Antibody side chains against a bacterial DUF192 domain-containing protein

This site posed a problem of mixed chemistry. A short helical stretch and several loops placed aromatic and other nonpolar side chains among polar groups and charges of both signs, and an antibody Fv had to suit them all. The structures came from models, and every effect on binding was a prediction based on those models, not a measurement.

Target sequence: MVLEPEGAPPVEVRVEVADTPAARQRGLMFRRHMPRDAGMLFIFPRAEPRSFWMRNTFLALDILFIGADRRVVGVVEHASPLTDDSRAVEADSQYVLEVHAGFARTHSLSTGTPVRFTGLPEE

Starting heavy and light chains: VH: QVQLKESGPGLVAPSQSLSITCTVSGFSLTDYAVNWIRQPPGKGLEWLGMIFNPELISYNSALKSRLSITKDNSKSQVFLKMNSLQTDDTARYYCARLRGASVADYDFAYWGQGTLVTVSA VL: DIQMTQTTSSLSASLGDRVTISCRASHDIIKFLNWYQQKPDGTLKLLIYYASRLHSGVPSRFSGSGSGTDYSLTISNLEQEDVATYFCQQGFGPTVTFGGGTKLEIK

Structure prediction before any mutation:
Amino acid sequence: MVLEPEGAPPVEVRVEVADTPAARQRGLMFRRHMPRDAGMLFIFPRAEPRSFWMRNTFLALDILFIGADRRVVGVVEHASPLTDDSRAVEADSQYVLEVHAGFARTHSLSTGTPVRFTGLPEE
Amino acid sequence: QVQLKESGPGLVAPSQSLSITCTVSGFSLTDYAVNWIRQPPGKGLEWLGMIFNPELISYNSALKSRLSITKDNSKSQVFLKMNSLQTDDTARYYCARLRGASVADYDFAYWGQGTLVTVSA
Amino acid sequence: DIQMTQTTSSLSASLGDRVTISCRASHDIIKFLNWYQQKPDGTLKLLIYYASRLHSGVPSRFSGSGSGTDYSLTISNLEQEDVATYFCQQGFGPTVTFGGGTKLEIK
């Protein structure tokens, strides 16, 4: 997938897709390593308010909430490993991107950033 | 036609264990979490916990030491066990499912009718 | 745990009235607040989710509002079938808590 921040170069992320209830619930749990340009894209049937946790998650992550219009609607930076505290934004999301902590700041990814899905079905 | 139905013992002696079964239809337990809620007579609702899979179970912190939630996906059944029953555990016990396939949004759109459990000597 | 408070335990109103039921959270729950109706026979139904969104099949005379820690349920044009106990509930997590309930009666 590609994120297109204003005033910064486009960012390509290689994503593992979680588009089933079981895959979304497992997420990145128990993962010890992930390439710096990789992440997990959560795909939901519709845009809704969502919360995320770091249960059983060893990697420190940034969480990007993405609306049905394929624009970032919120970013939670540096979610700490192994924490159950809810992370949410006050906006509906249909997609959520998990990447390494610090990724959003490094690449100037913020609310309003357009997103393109490459190599995914057109649904 | 999402349906949930609780089945329990009715009457249990103090200090014994409670076992209740929630039998579901119209959805798969591999896709949806099931939650347990109880209501003492004339009182409010108390969430007991939920299960999605063995790695994703949550319990009410005040009751955690006495609760066990398990399931059998192939039988479409979820099981609640509570140990060391006391008379104030007398309640109607409900199982419920969320509106969507999330485990964290806790908006219970589907409820069983509940089963009354009386803890009495 | 997040405490949920419904300070009014019972309300009495007339058919056709507008009633408002209040709910307060001990912490900001950022609109993760649901409303339930419990009929006298014990049947529970979801009315409102995410503070203000009407659940499928619920009459439009029910509405919800609020943010932060303060939320309310409004029933306009009260009908006999609205005799019930109404519970608020936070779904922010990581655990679930309910308000104490507000029993609505028709005078």

Numbering runs sequentially along each chain. Antibody residues are marked heavy or light, and all others belong to the target. Each variant was built on and compared with the parent, the best design up to that point.

Heavy D31G + light F92S was expected to be a much weaker binder. In the parent, heavy D31 lay against P21, while light F92 covered S86 and hydrogen-bonded to it through its backbone. Both swaps removed side-chain bulk, but the variant could not be placed reliably on the target, and their effects could not be separated.

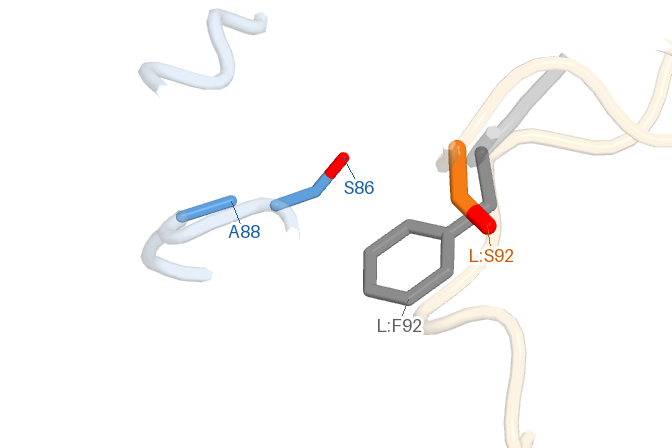
Light F92S beside target S86 and A88, with the old side chain in gray, the new one in orange and target residues in blue. In every panel, a dashed line is a polar contact in that particular model; the discussion ignores those that don't recur across predictions.

Heavy L56I + A101P + A104R was predicted to be very helpful and became the parent. Heavy I56 kept Q25 and W53 as neighbors and exchanged R55 for M29, a natural partner for a hydrocarbon side chain. Heavy P101 stayed on P21 and added a backbone hydrogen bond to Q25. Heavy R104 reached W53, where the alanine had only grazed S51. An unfavorable approach between heavy R99 and R46 also disappeared. Any of the three swaps could have contributed.

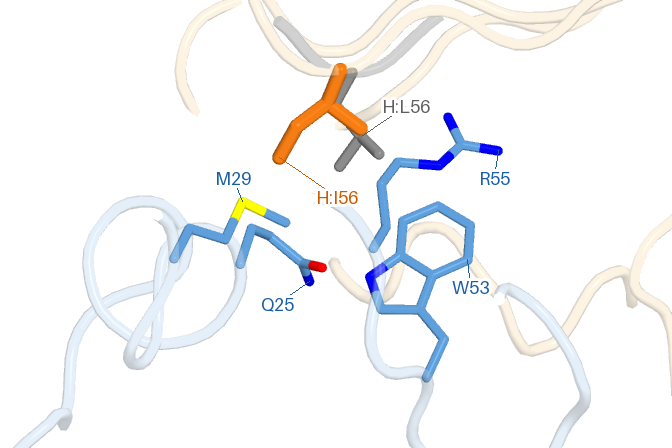
Heavy L56I with target Q25, M29, W53 and R55.

Light F32S was predicted to do substantial harm. The phenyl ring had rested on P49, R50 and A88, whereas serine held no lasting contact, and light I30 lost A88 too. The ring apparently bridged two target loops that a small polar group could not span.

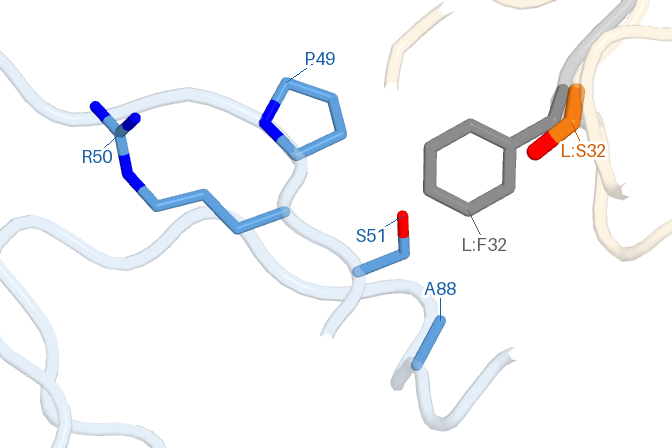
Light F32S with target P49, R50, S51 and A88.

A weaker binder was expected from heavy S58N + V103P. Asparagine preserved the hydrogen bond from heavy 58 to R55. Proline at heavy 103 kept Q25 but lost W53, as did heavy I56. Reduced cover of that tryptophan was a plausible cause, though neither swap was tried alone.

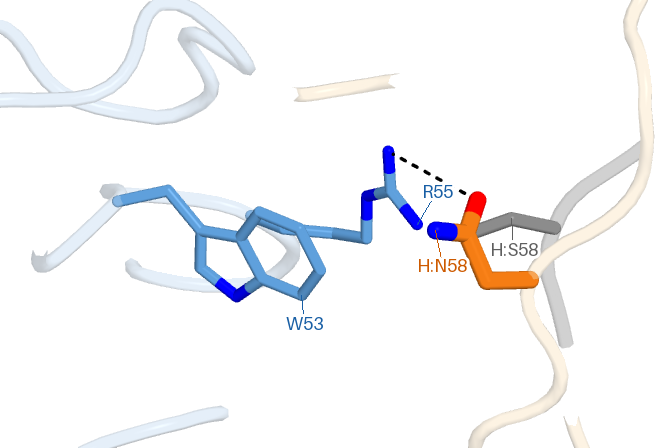
Heavy S58N with target W53 and R55.

Heavy R104P + light P94S was predicted to be harmless, with no gain, so the parent stayed. Heavy 104 traded its W53 contact for a backbone hydrogen bond to S51, and light 94 still touched D84. The backbone bond to Q25 passed from heavy P101 to heavy V103. In this combination the arginine was dispensable.

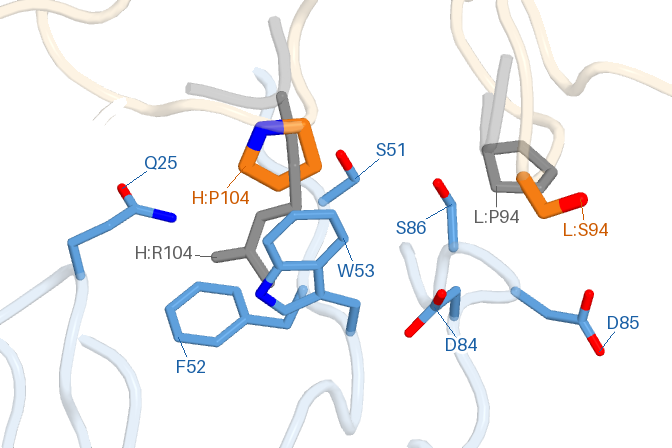
Heavy R104P + light P94S with target Q25, S51, F52, W53, D84, D85 and S86.

Light R53W gave what was expected to be a far weaker binder. Tryptophan still lay on P49 but could not replace the arginine's salt bridge with D92, and contacts to A22 and A88 were lost elsewhere. The position seemed to need charge as well as bulk.

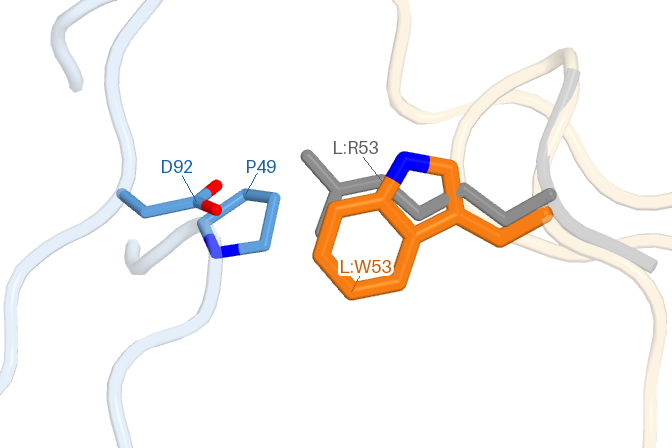
Light R53W with target P49 and D92.

Heavy I56N + heavy Y106R + light G93S was predicted to be very harmful. Heavy N56 kept only Q25, giving up M29 and W53, and heavy I57 lost its backbone bond to R55. Heavy R106 merely brushed W53, and light 93 remained at the edge of S86. A polar amide probably suited the nonpolar patch poorly, although the other swaps may have shared the cost.

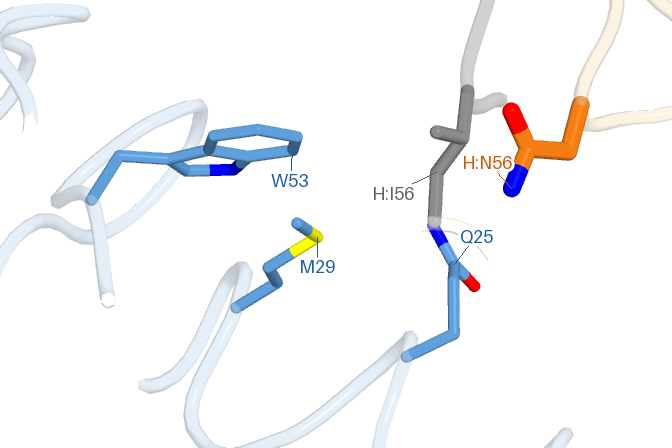
Heavy I56N with target Q25, M29 and W53.

For heavy V103P + R104A, the expectation was a much weaker binder. Both original side chains had lain against W53, and the valine also against Q25. Losing both may have left the loop poorly anchored, but no trustworthy pose emerged to confirm this.

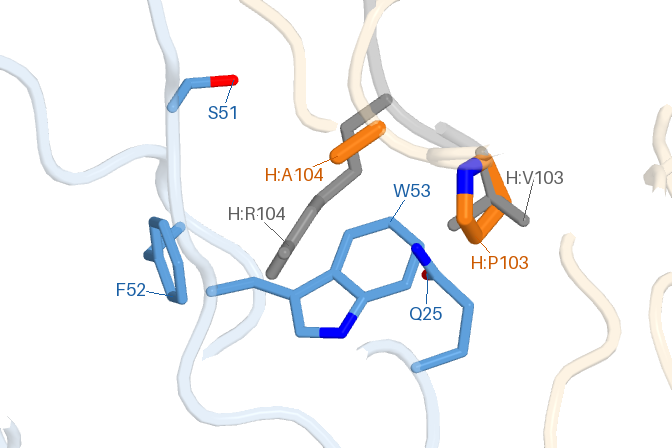
Heavy V103P + R104A with target Q25, S51, F52 and W53.

Heavy V103S + heavy R104P + light T95R was predicted to be strongly harmful. Heavy S103 held neither Q25 nor W53, heavy P104 left W53 and only skimmed S51, and heavy P101 lost its bond to Q25. Light 95 had no stable partner before or after. Since proline at heavy 104 had been tolerated earlier, suspicion fell mainly on losing the valine.

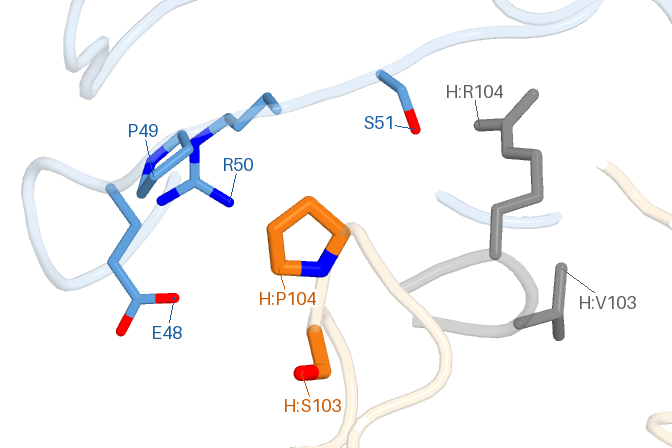
Heavy V103S + R104P with target E48, P49, R50 and S51, the old binder overlaid on the new pose.

Light G93T was expected to make a far weaker binder. Both residues made only glancing contact with S86, so local contacts did not explain the drop. Elsewhere, light P94 gained W53 and heavy I56 lost it. Glycine may have allowed a loop shape that residues with side chains disfavored, which would also fit the variant containing light G93S.

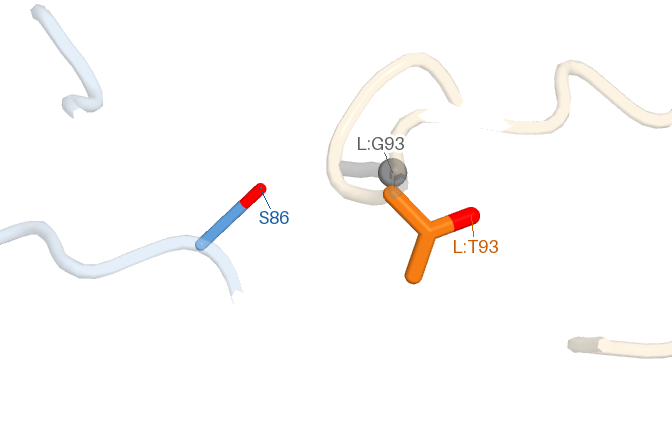
Light G93T beside target S86.

Heavy Y106R + light P94R was predicted to be helpful and became the new parent. Light R94 kept the D84 contact and added a salt bridge with D85, placing a positive charge by two adjacent acids. Heavy 106 had no persistent contact with either side chain. Heavy R104 gained a hydrogen bond to S51, and the Q25 backbone bond moved from heavy P101 to heavy V103. The salt bridge was the most direct explanation, though it was not isolated.

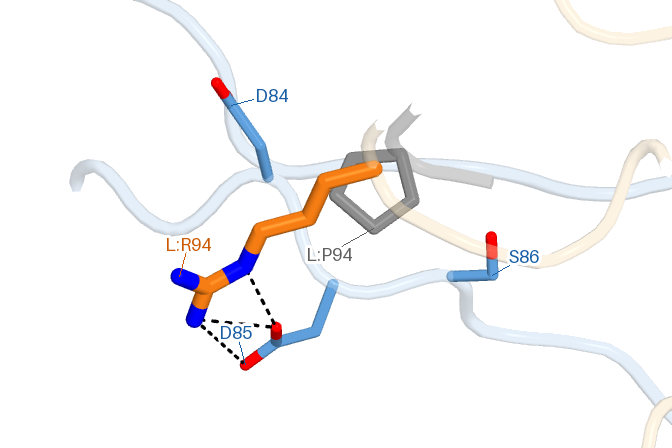
Light P94R with target D84, D85 and S86.

Heavy I56L + light Y50T + light R53I was expected to bind much more weakly. The swaps replaced the isoleucine on Q25, M29 and W53, removed a ring from P49, and took away the partner of D92. No dependable pose was found. Leucine had been compatible with the starting interface, which cast more suspicion on the light-chain swaps.

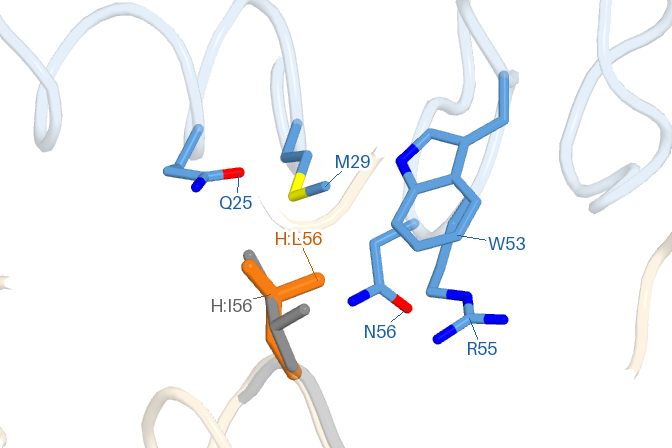
Heavy I56L with target Q25, M29, W53, R55 and N56.

With heavy F52Y, the design was expected to be a stronger binder, and it took over as parent. Both rings lay against Q25. The added hydroxyl may have suited these polar surroundings, but no new hydrogen bond appeared, and the contacts left the gain unexplained.

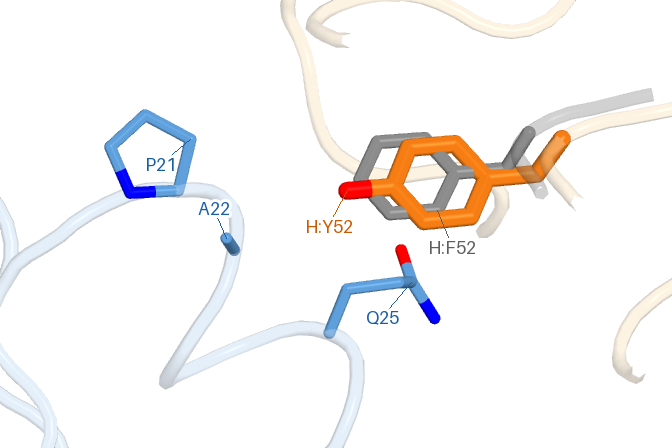
Heavy F52Y with target P21, A22 and Q25.

Heavy S58N + V103S was predicted to be highly harmful. Heavy 58 again kept its bond to R55. Heavy S103 still touched and hydrogen-bonded to Q25 but no longer reached W53, and heavy R104 lost a bond to S86. Every variant that replaced the valine had fared worse, suggesting that its nonpolar contact mattered, although each carried other swaps.

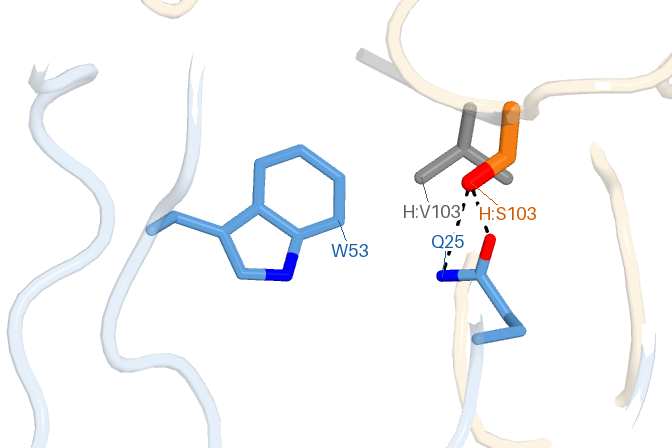
Heavy V103S with target Q25 and W53.

Heavy P101E was predicted to be neutral and was not kept. Glutamate lay on P21 as proline had, and formed no salt bridge. The position apparently tolerated quite different chemistry.

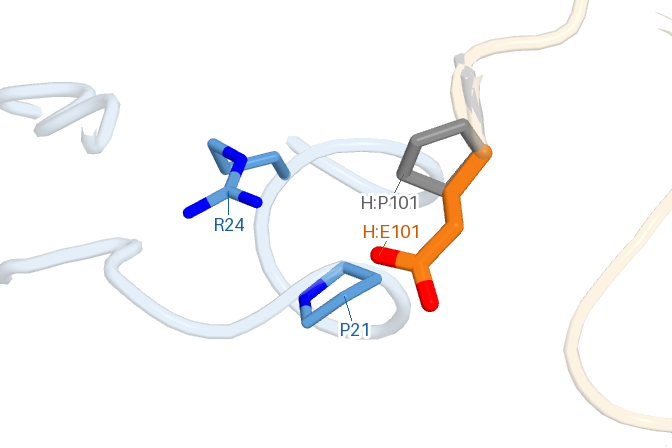
Heavy P101E with target P21 and R24.

A much weaker binder was expected from light F32E. Glutamate formed hydrogen bonds to S51 and S86 but gave up the ring's packing against P49, R50, S51 and A88. The salt bridge between light R94 and D85 was also lost. As the serine swap had suggested, polar groups seemed a poor substitute for this broad nonpolar surface.

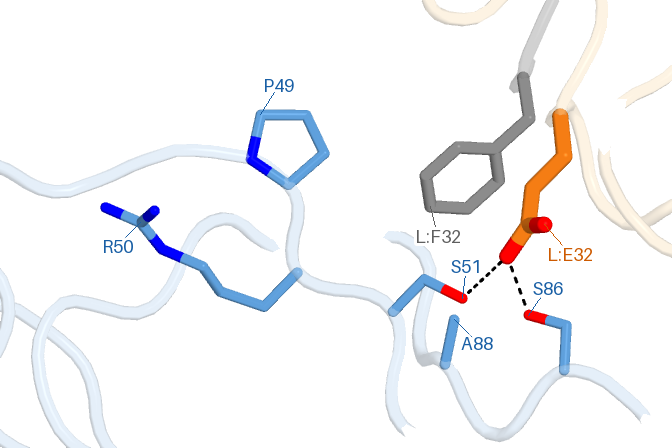
Light F32E with target P49, R50, S51, S86 and A88.

The best design overall carried heavy F52Y + L56I + A101P + A104R + Y106R and light P94R. It had a confidently modelled interface and was expected to be a much stronger binder than the starting antibody.

Final heavy and light chains: VH: QVQLKESGPGLVAPSQSLSITCTVSGFSLTDYAVNWIRQPPGKGLEWLGMIYNPEIISYNSALKSRLSITKDNSKSQVFLKMNSLQTDDTARYYCARLRGPSVRDRDFAYWGQGTLVTVSA VL: DIQMTQTTSSLSASLGDRVTISCRASHDIIKFLNWYQQKPDGTLKLLIYYASRLHSGVPSRFSGSGSGTDYSLTISNLEQEDVATYFCQQGFGRTVTFGGGTKLEIK

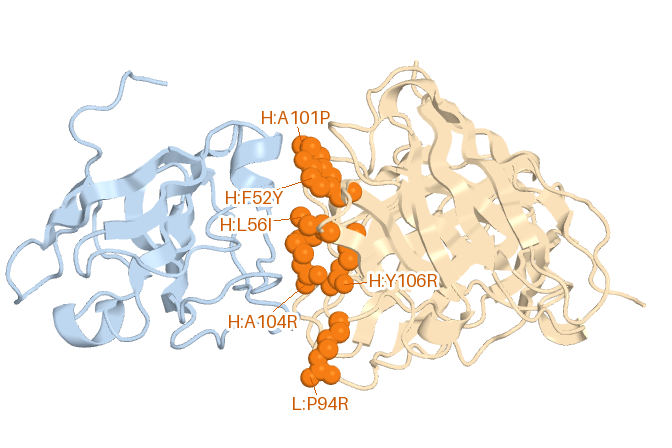
The whole final complex, with the target in pale blue, the antibody in pale orange and side chains that differ from the start as orange spheres.

The predictions favored two nonpolar anchors. One was heavy I56 and heavy V103, branched side chains covering Q25 and W53, with the isoleucine also reaching M29 and heavy Y52 adding a ring against Q25. The other was the aromatic light F32 across P49, R50, S51 and A88, flanked by light I30 and light Y50.

Around these anchors, the predictions favored complementary charge: light R53 at D92 and, with less direct evidence, light R94 at D85. The final model also paired heavy E55 with R26, heavy R99 with E48 and light K31 with E90, and heavy R104 and heavy R106 hydrogen-bonded to S86, though none of these was tested alone. Heavy 101 accepted proline or glutamate, and heavy 104 accepted proline in one combination. The changes to avoid, by these predictions, were polar replacements in either anchor, even ones that made hydrogen bonds, loss of the positive charge at light 53, and a side chain in place of light G93.